# Substitutions in a minibinder against an alpha/beta fold hydrolase

The target was an alpha/beta fold hydrolase from *Ciceribacter thiooxidans*.

Target sequence: MQHWYLGPILDFSYSYADTLANLRRYIMENGITRVALIGSSMGGFAAMKLGSDISADLVLAFAPQACLHAAWRERALDRRWPWKMAEIANIGYDGLDVRRAYISSAPASTVLFYDSSLHVDRQHARHMEGLPGVELIEVEGGHHVATPLARAGEITRRLKQFESALELTHEHGAA

Starting binder: MGEIEIFVIRIPIEIDDDGDPSVVIDKNSRRFERGGQTILIIAISVYDDDSDDDEIEANEEIVESIDEFLEELREEDEN

Co-folded model of the target and the binder:
């Protein structure tokens, strides 16, 4: 079983493709018209990757990994999770580079928070630079930037902004 | 028409003592009828045997922020 949501999810899916199929079915069956994904680190990778593949409206990513290819990680000096990374390389998953996914289909908005004093997190964040809808926000907080941002109300504020923008699309414009 | 429905799926990964990771999908959702939109919020959390306390805390703070947002919407609807 691998992390980053590339493999099976117990009681939900048997593969990444199955995860996508089940999410798309859930969206269709429940009449969902707007999707937001939120995640940190490995969850941040998954939020961006799934967000691209389901054409999400908002992604909030905190110190995410943006590329899991061994050659890319070596250039970034990202030596984390050597056994999990070897397993992923042996399986040969598609979609290990979120930048390539975004070039094909990007969420409407992605807000990526990271601490630029950390080389590896900075390299992953900069890998997403210049892509459609992507905003990179430097913060202080180390790798776990979601903690201070959540405590400062940033996540709740971003969700309120997202919800408020939806209200404006329903003919309640200024007249 | 005019509904905003908010569904929250939380997908944590937990690894039990046998080394089998699992993901728990929180299927609790809230519906808010406003503007004809239905919103899904997916919080993605990863926990395994190698997760440190700071990583777990960061994921829990994300979930708590979503809960705070939903509570604010519920209070607005009651007023």
């Amino acid at each position: 079983m691998q992390h980053w949501y590339l493999g099976p999810i117990l009681d939900f899916s048997y593969s990444y493709a199955d995860t996508l199929a089940n999410l798309r079915r859930y969206i269709m069956e429940n009449g969902i018209t707007r999707v937001a994904l939120i995640g940190s680190s490995m969850g941040g990778f998954a939020a961006m990757k799934l967000g691209s593949d389901i054409s999400a409206d908002l992604v909030l990513a905190f110190a995410p990994q943006a590329c899991l290819h061994a050659a890319w990680r070596e250039r970034a000096l990202d030596r984390r999770w050597p056994w999990k990374m070897a397993e992923i390389a042996n399986i040969g998953y598609d979609g290990l580079d979120v930048r390539r996914a975004y070039i094909s289909s990007a969420p409407a908005s992605t807000v990526l928070f990271y601490d630029s004093s950390l080389h590896v997190d900075r390299q992953h964040a900069r890998h997403m630079e210049g892509l459609p809808g992507v905003e990179l926000i430097e913060v202080e907080g180390g790798h776990h930037v979601a903690t201070p941002l959540a405590r400062a109300g940033e996540i709740t504020r971003r969700l309120k902004q997202f919800e408020s923008a939806l209200e404006l699309t329903h003919e309640h414009g200024a007249a | 028409m005019g509904e905003i429905e908010i569904f929250v799926i939380r997908i944590p990964i937990e690894i039990d003592d046998d080394g089998d990771p699992s993901v728990v999908i929180d299927k609790n959702s809230r519906r808010f009828e406003r503007g004809g939109q239905t919103i899904l919020i997916i919080a993605i959390s990863v926990y395994d045997d190698d997760s440190d306390d700071d990583e777990i805390e960061a994921n829990e703070e994300i979930v708590e922020s979503i809960d705070e947002f939903l509570e604010e919407l519920r209070e607005e609807d009651e007023n």

All structures and effects on binding came from a prediction model and are presumably reasonable estimates, but none was measured.

## Q to N at position 37, D to A at 52, D to T at 54

On the binder's third strand, Q37 hydrogen-bonded to target T33, R34 and H170. Binder loop residue D52 grazed target H144, and helix residue D54 rested against it.

The mutant showed unchanged predicted binding, so the starting design remained the baseline. The shorter N37 kept two of those hydrogen-bond partners, A52 made no steady contact, and T54 gained a hydrogen bond to target H144. The polar gains and losses may have offset each other.

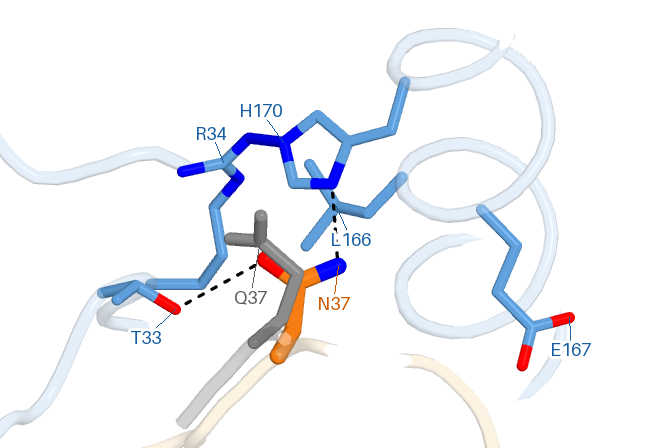
Q to N at binder position 37 beside target T33, R34 and H170, with the old side chain gray, the new one orange and target residues blue. These views use one predicted model apiece and draw its polar contacts as dashes; the discussion ignores those that don't recur across predictions.

## V to I at position 23, R to K at 34, S to K at 45

These substitutions all lay in binder strands. V23 touched target I9, R34 formed salt bridges with target E163 and E167, and the backbone of S45 hydrogen-bonded to target Y5.

Predicted affinity stayed level, and the baseline stood. I23 met target F12 instead, while K45 kept the backbone bond. K34 lost both salt bridges, suggesting that they contributed little.

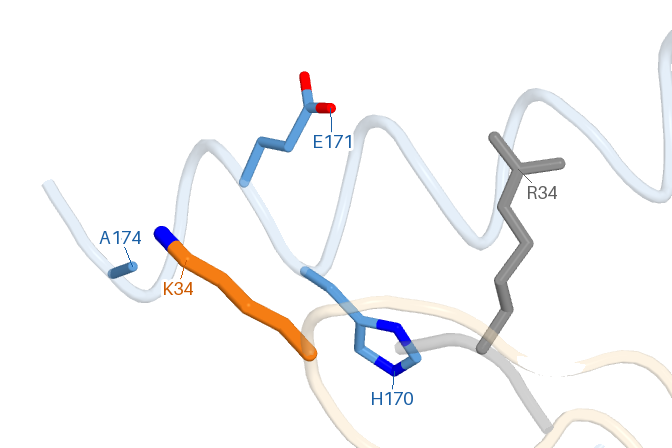
R to K at binder position 34 near target H170, E171 and A174, with the old binder laid onto the new pose.

## I to K at position 25, E to I at 61, F to W at 69

Binder strand residue I25 touched target F12. In the binder's helix, E61 paired with target R151, and F69 lay against target L159, K160 and E163.

Judged against the baseline, the modelled hold was neither firmer nor looser, and nothing was kept. K25 had no steady partner, I61 packed against target T147 and A150, and W69 still reached target L159. Nonpolar packing may have made up for the lost contacts.

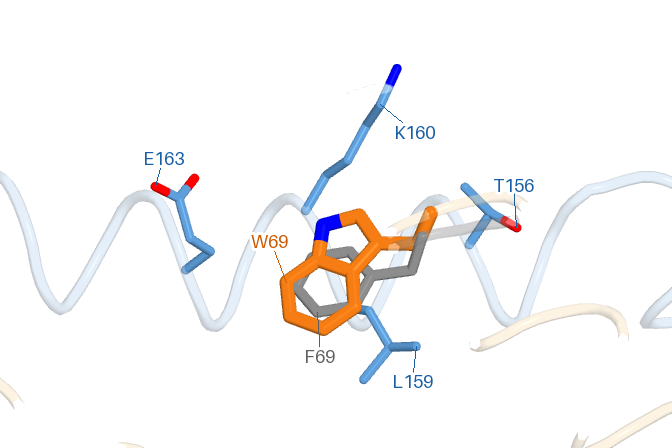
F to W at binder position 69, with target T156, L159, K160 and E163.

## F to L at position 69

This substitution reduced the size of binder residue 69, whose ring spanned target L159, K160 and E163.

Predicted binding held steady, and the baseline stayed. Leucine still reached target L159 and K160, so an aromatic ring appeared unnecessary.

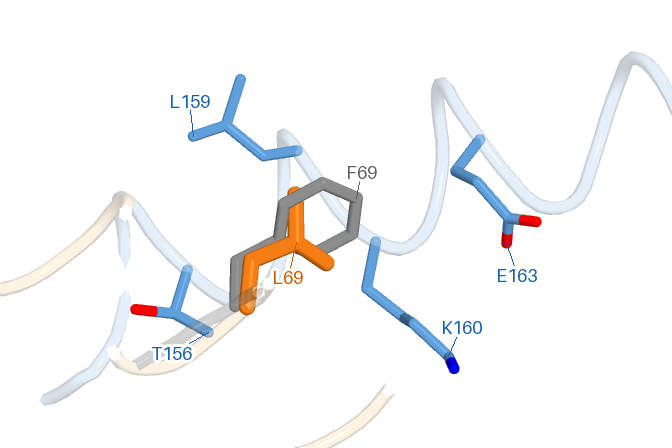
F to L at binder position 69, with target T156, L159, K160 and E163.

## I to N at position 44, E to K at 61, L to I at 73

Binder strand residue I44 packed against target Y5, G43, A46 and A47. On the binder's helix, E61 paired with target R151 and L73 touched target E163.

This mutant might well bind as tightly as the baseline, by the prediction, and was not adopted. N44 preserved the backbone pairing with target I38, which may have mattered more than its side chain. I73 added contact with target K160, and K61 put a like charge near target R151 without evident cost.

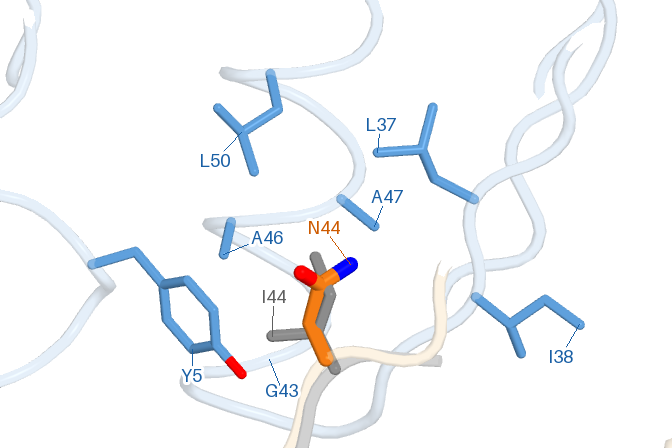
I to N at binder position 44, with target Y5, I38, G43, A46 and A47.

## I to L at position 4, K to Y at 27, F to L at 69

In the binder, I4 on the first strand touched target E167, K27 on the second had no steady partner, and F69 covered target L159, K160 and E163.

Carrying these substitutions, the binder was predicted to be stronger and became the baseline. L4 shifted to target E163, L69 kept target L159 and K160, and both Y27 and binder F7 now met target Y26. Since L69 alone had been neutral, the new aromatic packing was a plausible cause, though no mutant isolated it.

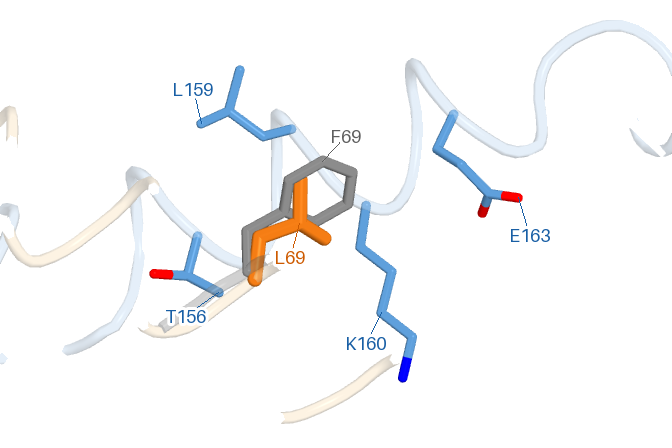
F to L at binder position 69, with target T156, L159, K160 and E163.

## L to E at position 40, A to I at 43, D to L at 52

Binder L40, on the third strand, sat among target Y26, I27, I32 and V35. Binder A43 and D52 only brushed target I38 and H144, respectively.

The mutant showed reduced predicted binding and was discarded. E40 hydrogen-bonded to target Y26 but lost target I27 and V35, and the pose shifted. I43 and L52 gained no contacts. A carboxylate in this nonpolar pocket probably cost more in lost hydration than its hydrogen bond repaid.

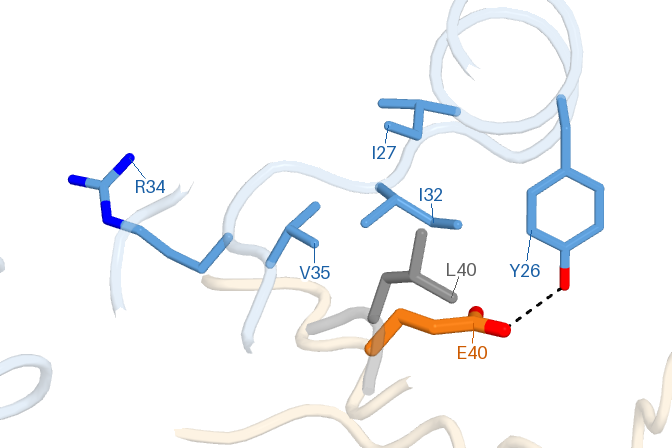
L to E at binder position 40, with target Y26, I27, I32 and V35.

## L to F at position 40, E to L at 61, E to R at 72

Binder L40 occupied the pocket by target I32 and V35, while binder helix residues E61 and E72 formed salt bridges with target R151 and K160, respectively.

Predicted affinity fell, and the baseline stood. F40 kept leucine's partners, L61 packed against target T147 and R151, and R72 touched target T156. Both salt bridges were gone. Earlier mutants had tolerated replacing E61, so crowding by the ring or the charge reversal near target K160 seemed likelier causes.

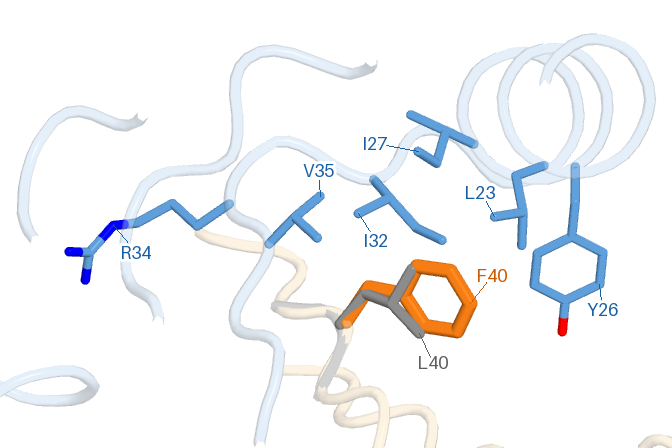
L to F at binder position 40, with target L23, Y26, I27, I32 and V35.

## I to L at position 25, R to K at 34, I to K at 62

Binder I25 touched target F12, and binder R34 paired with target E163. From the binder's helix, I62 reached target I38, F62 and A146.

Against the baseline, the modelled hold was far looser, and the mutant was dropped. L25 and K34 kept their partners, whereas K62 lay against target I38, G39 and F62. Positions 25 and 34 had tolerated change before, so burying a charge in this hydrophobic patch was the probable cause.

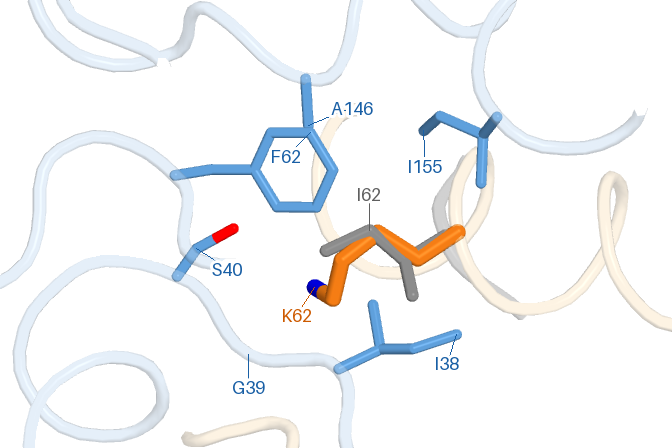
I to K at binder position 62, with target I38, G39, F62, A146 and I155.

## R to Y at position 30

R30, on the binder's second strand, made no steady contact with the target.

Predicted binding improved, and this mutant became the baseline. Y30 had no steady partner either, although binder L73 gained contact with target K160. The contacts did not explain the gain. Tyrosine favors strands and may have steadied the binder's fold.

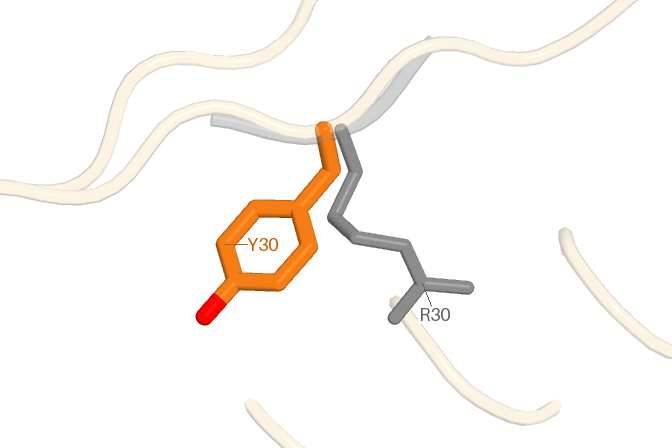
R to Y at binder position 30, with no target residue close enough to be drawn.

## I to L at position 39, E to Q at 57, E to D at 76

Binder strand residue I39 packed against target R34, F162 and E163. Binder helix residues E57 and E76 paired with target R151 and K160, respectively.

The model suggested binding about as tight as the baseline's, and nothing was carried forward. L39 kept the same neighbors, while Q57 and D76 only grazed theirs. These two salt bridges appeared dispensable, perhaps because water competed for the charges.

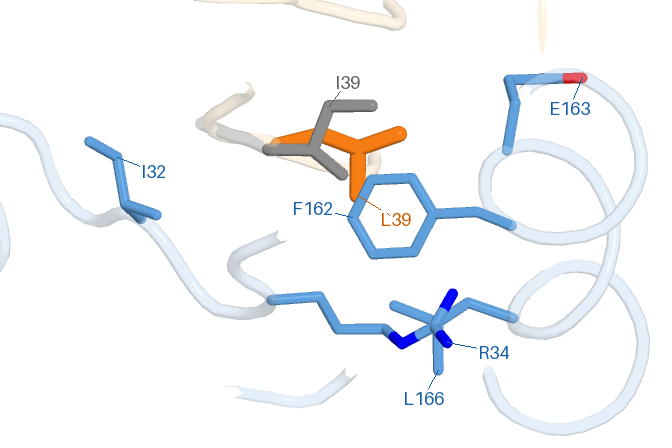
I to L at binder position 39, with target R34, F162, E163 and L166.

## P to T at position 12, D to E at 17, S to T at 51

Binder P12, in the first strand, and loop residues D17 and S51 all lacked steady target contacts.

With these substitutions the binder was expected to be stronger, and it became the baseline. The new residues also lacked steady contacts, but binder D48 and E55 gained hydrogen bonds to target W81 and H144, respectively. Replacing proline restores a backbone NH and may have regularized the strand, although no substitution could be credited individually.

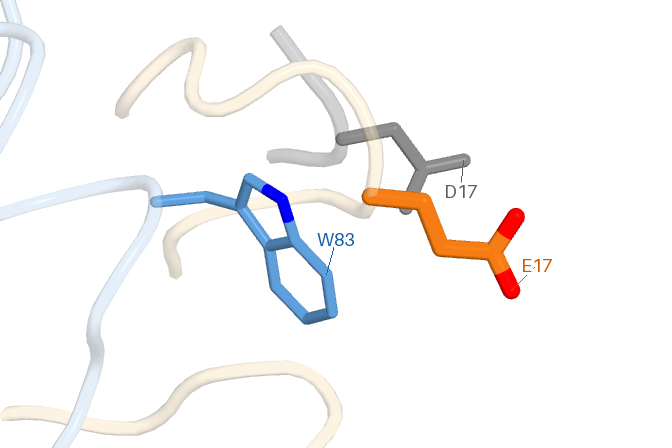
D to E at binder position 17, with target W83.

## Y to I at position 27, E to L at 61, L to F at 69

Binder Y27 lay against target Y26, E61 paired with target R151, and L69 touched target L159 and K160.

The mutant showed no change in predicted binding and was set aside. I27 scarcely reached target Y26, L61 traded its salt bridge for packing, and F69 regained target E163. Either the ring at position 27 mattered less than it had seemed, or the other substitutions compensated.

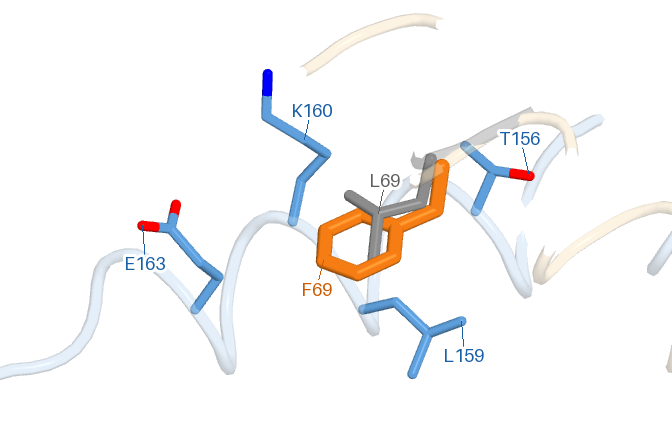
L to F at binder position 69, with target T156, L159, K160 and E163.

## I to L at position 9, E to L at 61, S to A at 65

Binder strand residue I9 touched target Y26. In the binder's helix, E61 paired with target R151, while S65 touched target I155 and hydrogen-bonded through its backbone to target T156.

Predicted affinity was flat, leaving the baseline in place. L9 and A65 preserved those contacts, and L61 retained only target T147. Neither the serine hydroxyl nor the salt bridge seemed essential.

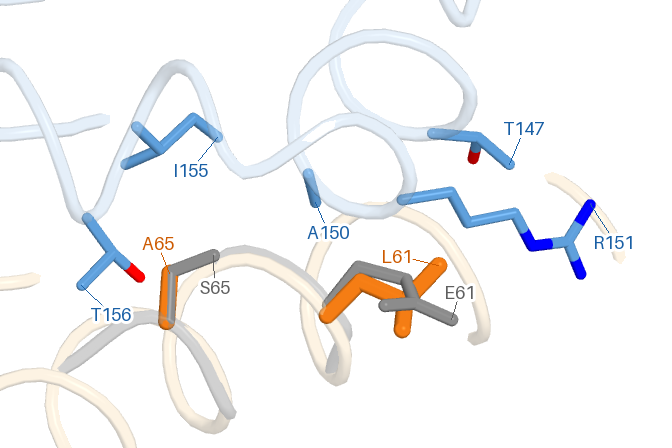
E to L at binder position 61 and S to A at 65, with target T147, A150, R151, I155 and T156.

## T to Y at position 38, D to I at 52, L to A at 73

Binder strand residue T38 touched target G31 and I32 and paired its backbone with target T33 and R34. Binder D52 grazed target H144, and binder L73 touched target E163.

The modelled hold matched the baseline's, and the mutant was not kept. Y38 lost target I32 and R34, and A73 lost steady contact, while I52 settled against target H144. That added packing may have balanced the losses.

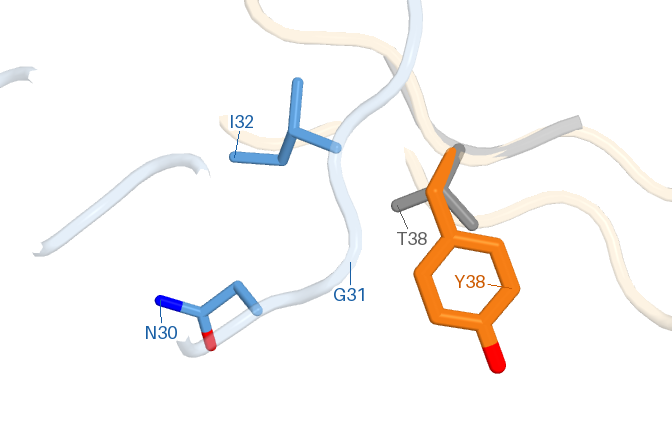
T to Y at binder position 38, with target N30, G31 and I32.

## The final design

The best design was predicted to bind far better than the start, with a confidently modelled interface. It carried I to L at position 4, P to T at 12, D to E at 17, K to Y at 27, R to Y at 30, S to T at 51 and F to L at 69.

Final binder: MGELEIFVIRITIEIDEDGDPSVVIDYNSYRFERGGQTILIIAISVYDDDTDDDEIEANEEIVESIDELLEELREEDEN

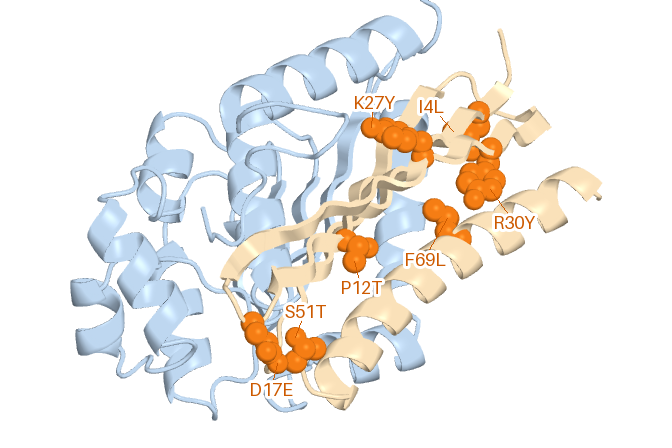
The final complex, with the target pale blue, the binder pale orange and side chains that differ from the start as orange spheres.

## What the predictions favored

The modelled interface rested on the binder's third strand, whose positions 38, 40, 42 and 44 paired their backbones with target T33 to I38, and on the binder's helix. The predictions favored leucine at binder position 40, against target I27, I32 and V35, and isoleucine at 62, against target I38, F62 and A146. Mutants with a charge at either site fared worse, especially at 62. So did the mutant combining phenylalanine at 40 with arginine at 72, which made glutamate the safer partner for target K160.

Binder position 69 accepted leucine, phenylalanine or tryptophan against target L159, and tyrosine at 27 was useful at most, never shown to be required. The salt bridges from binder positions 34, 57, 61 and 76 could be lost without evident predicted cost. Away from the interface, the predictions favored tyrosine at 30 and, as a group, T12, E17 and T51, possibly because they supported the binder's own fold.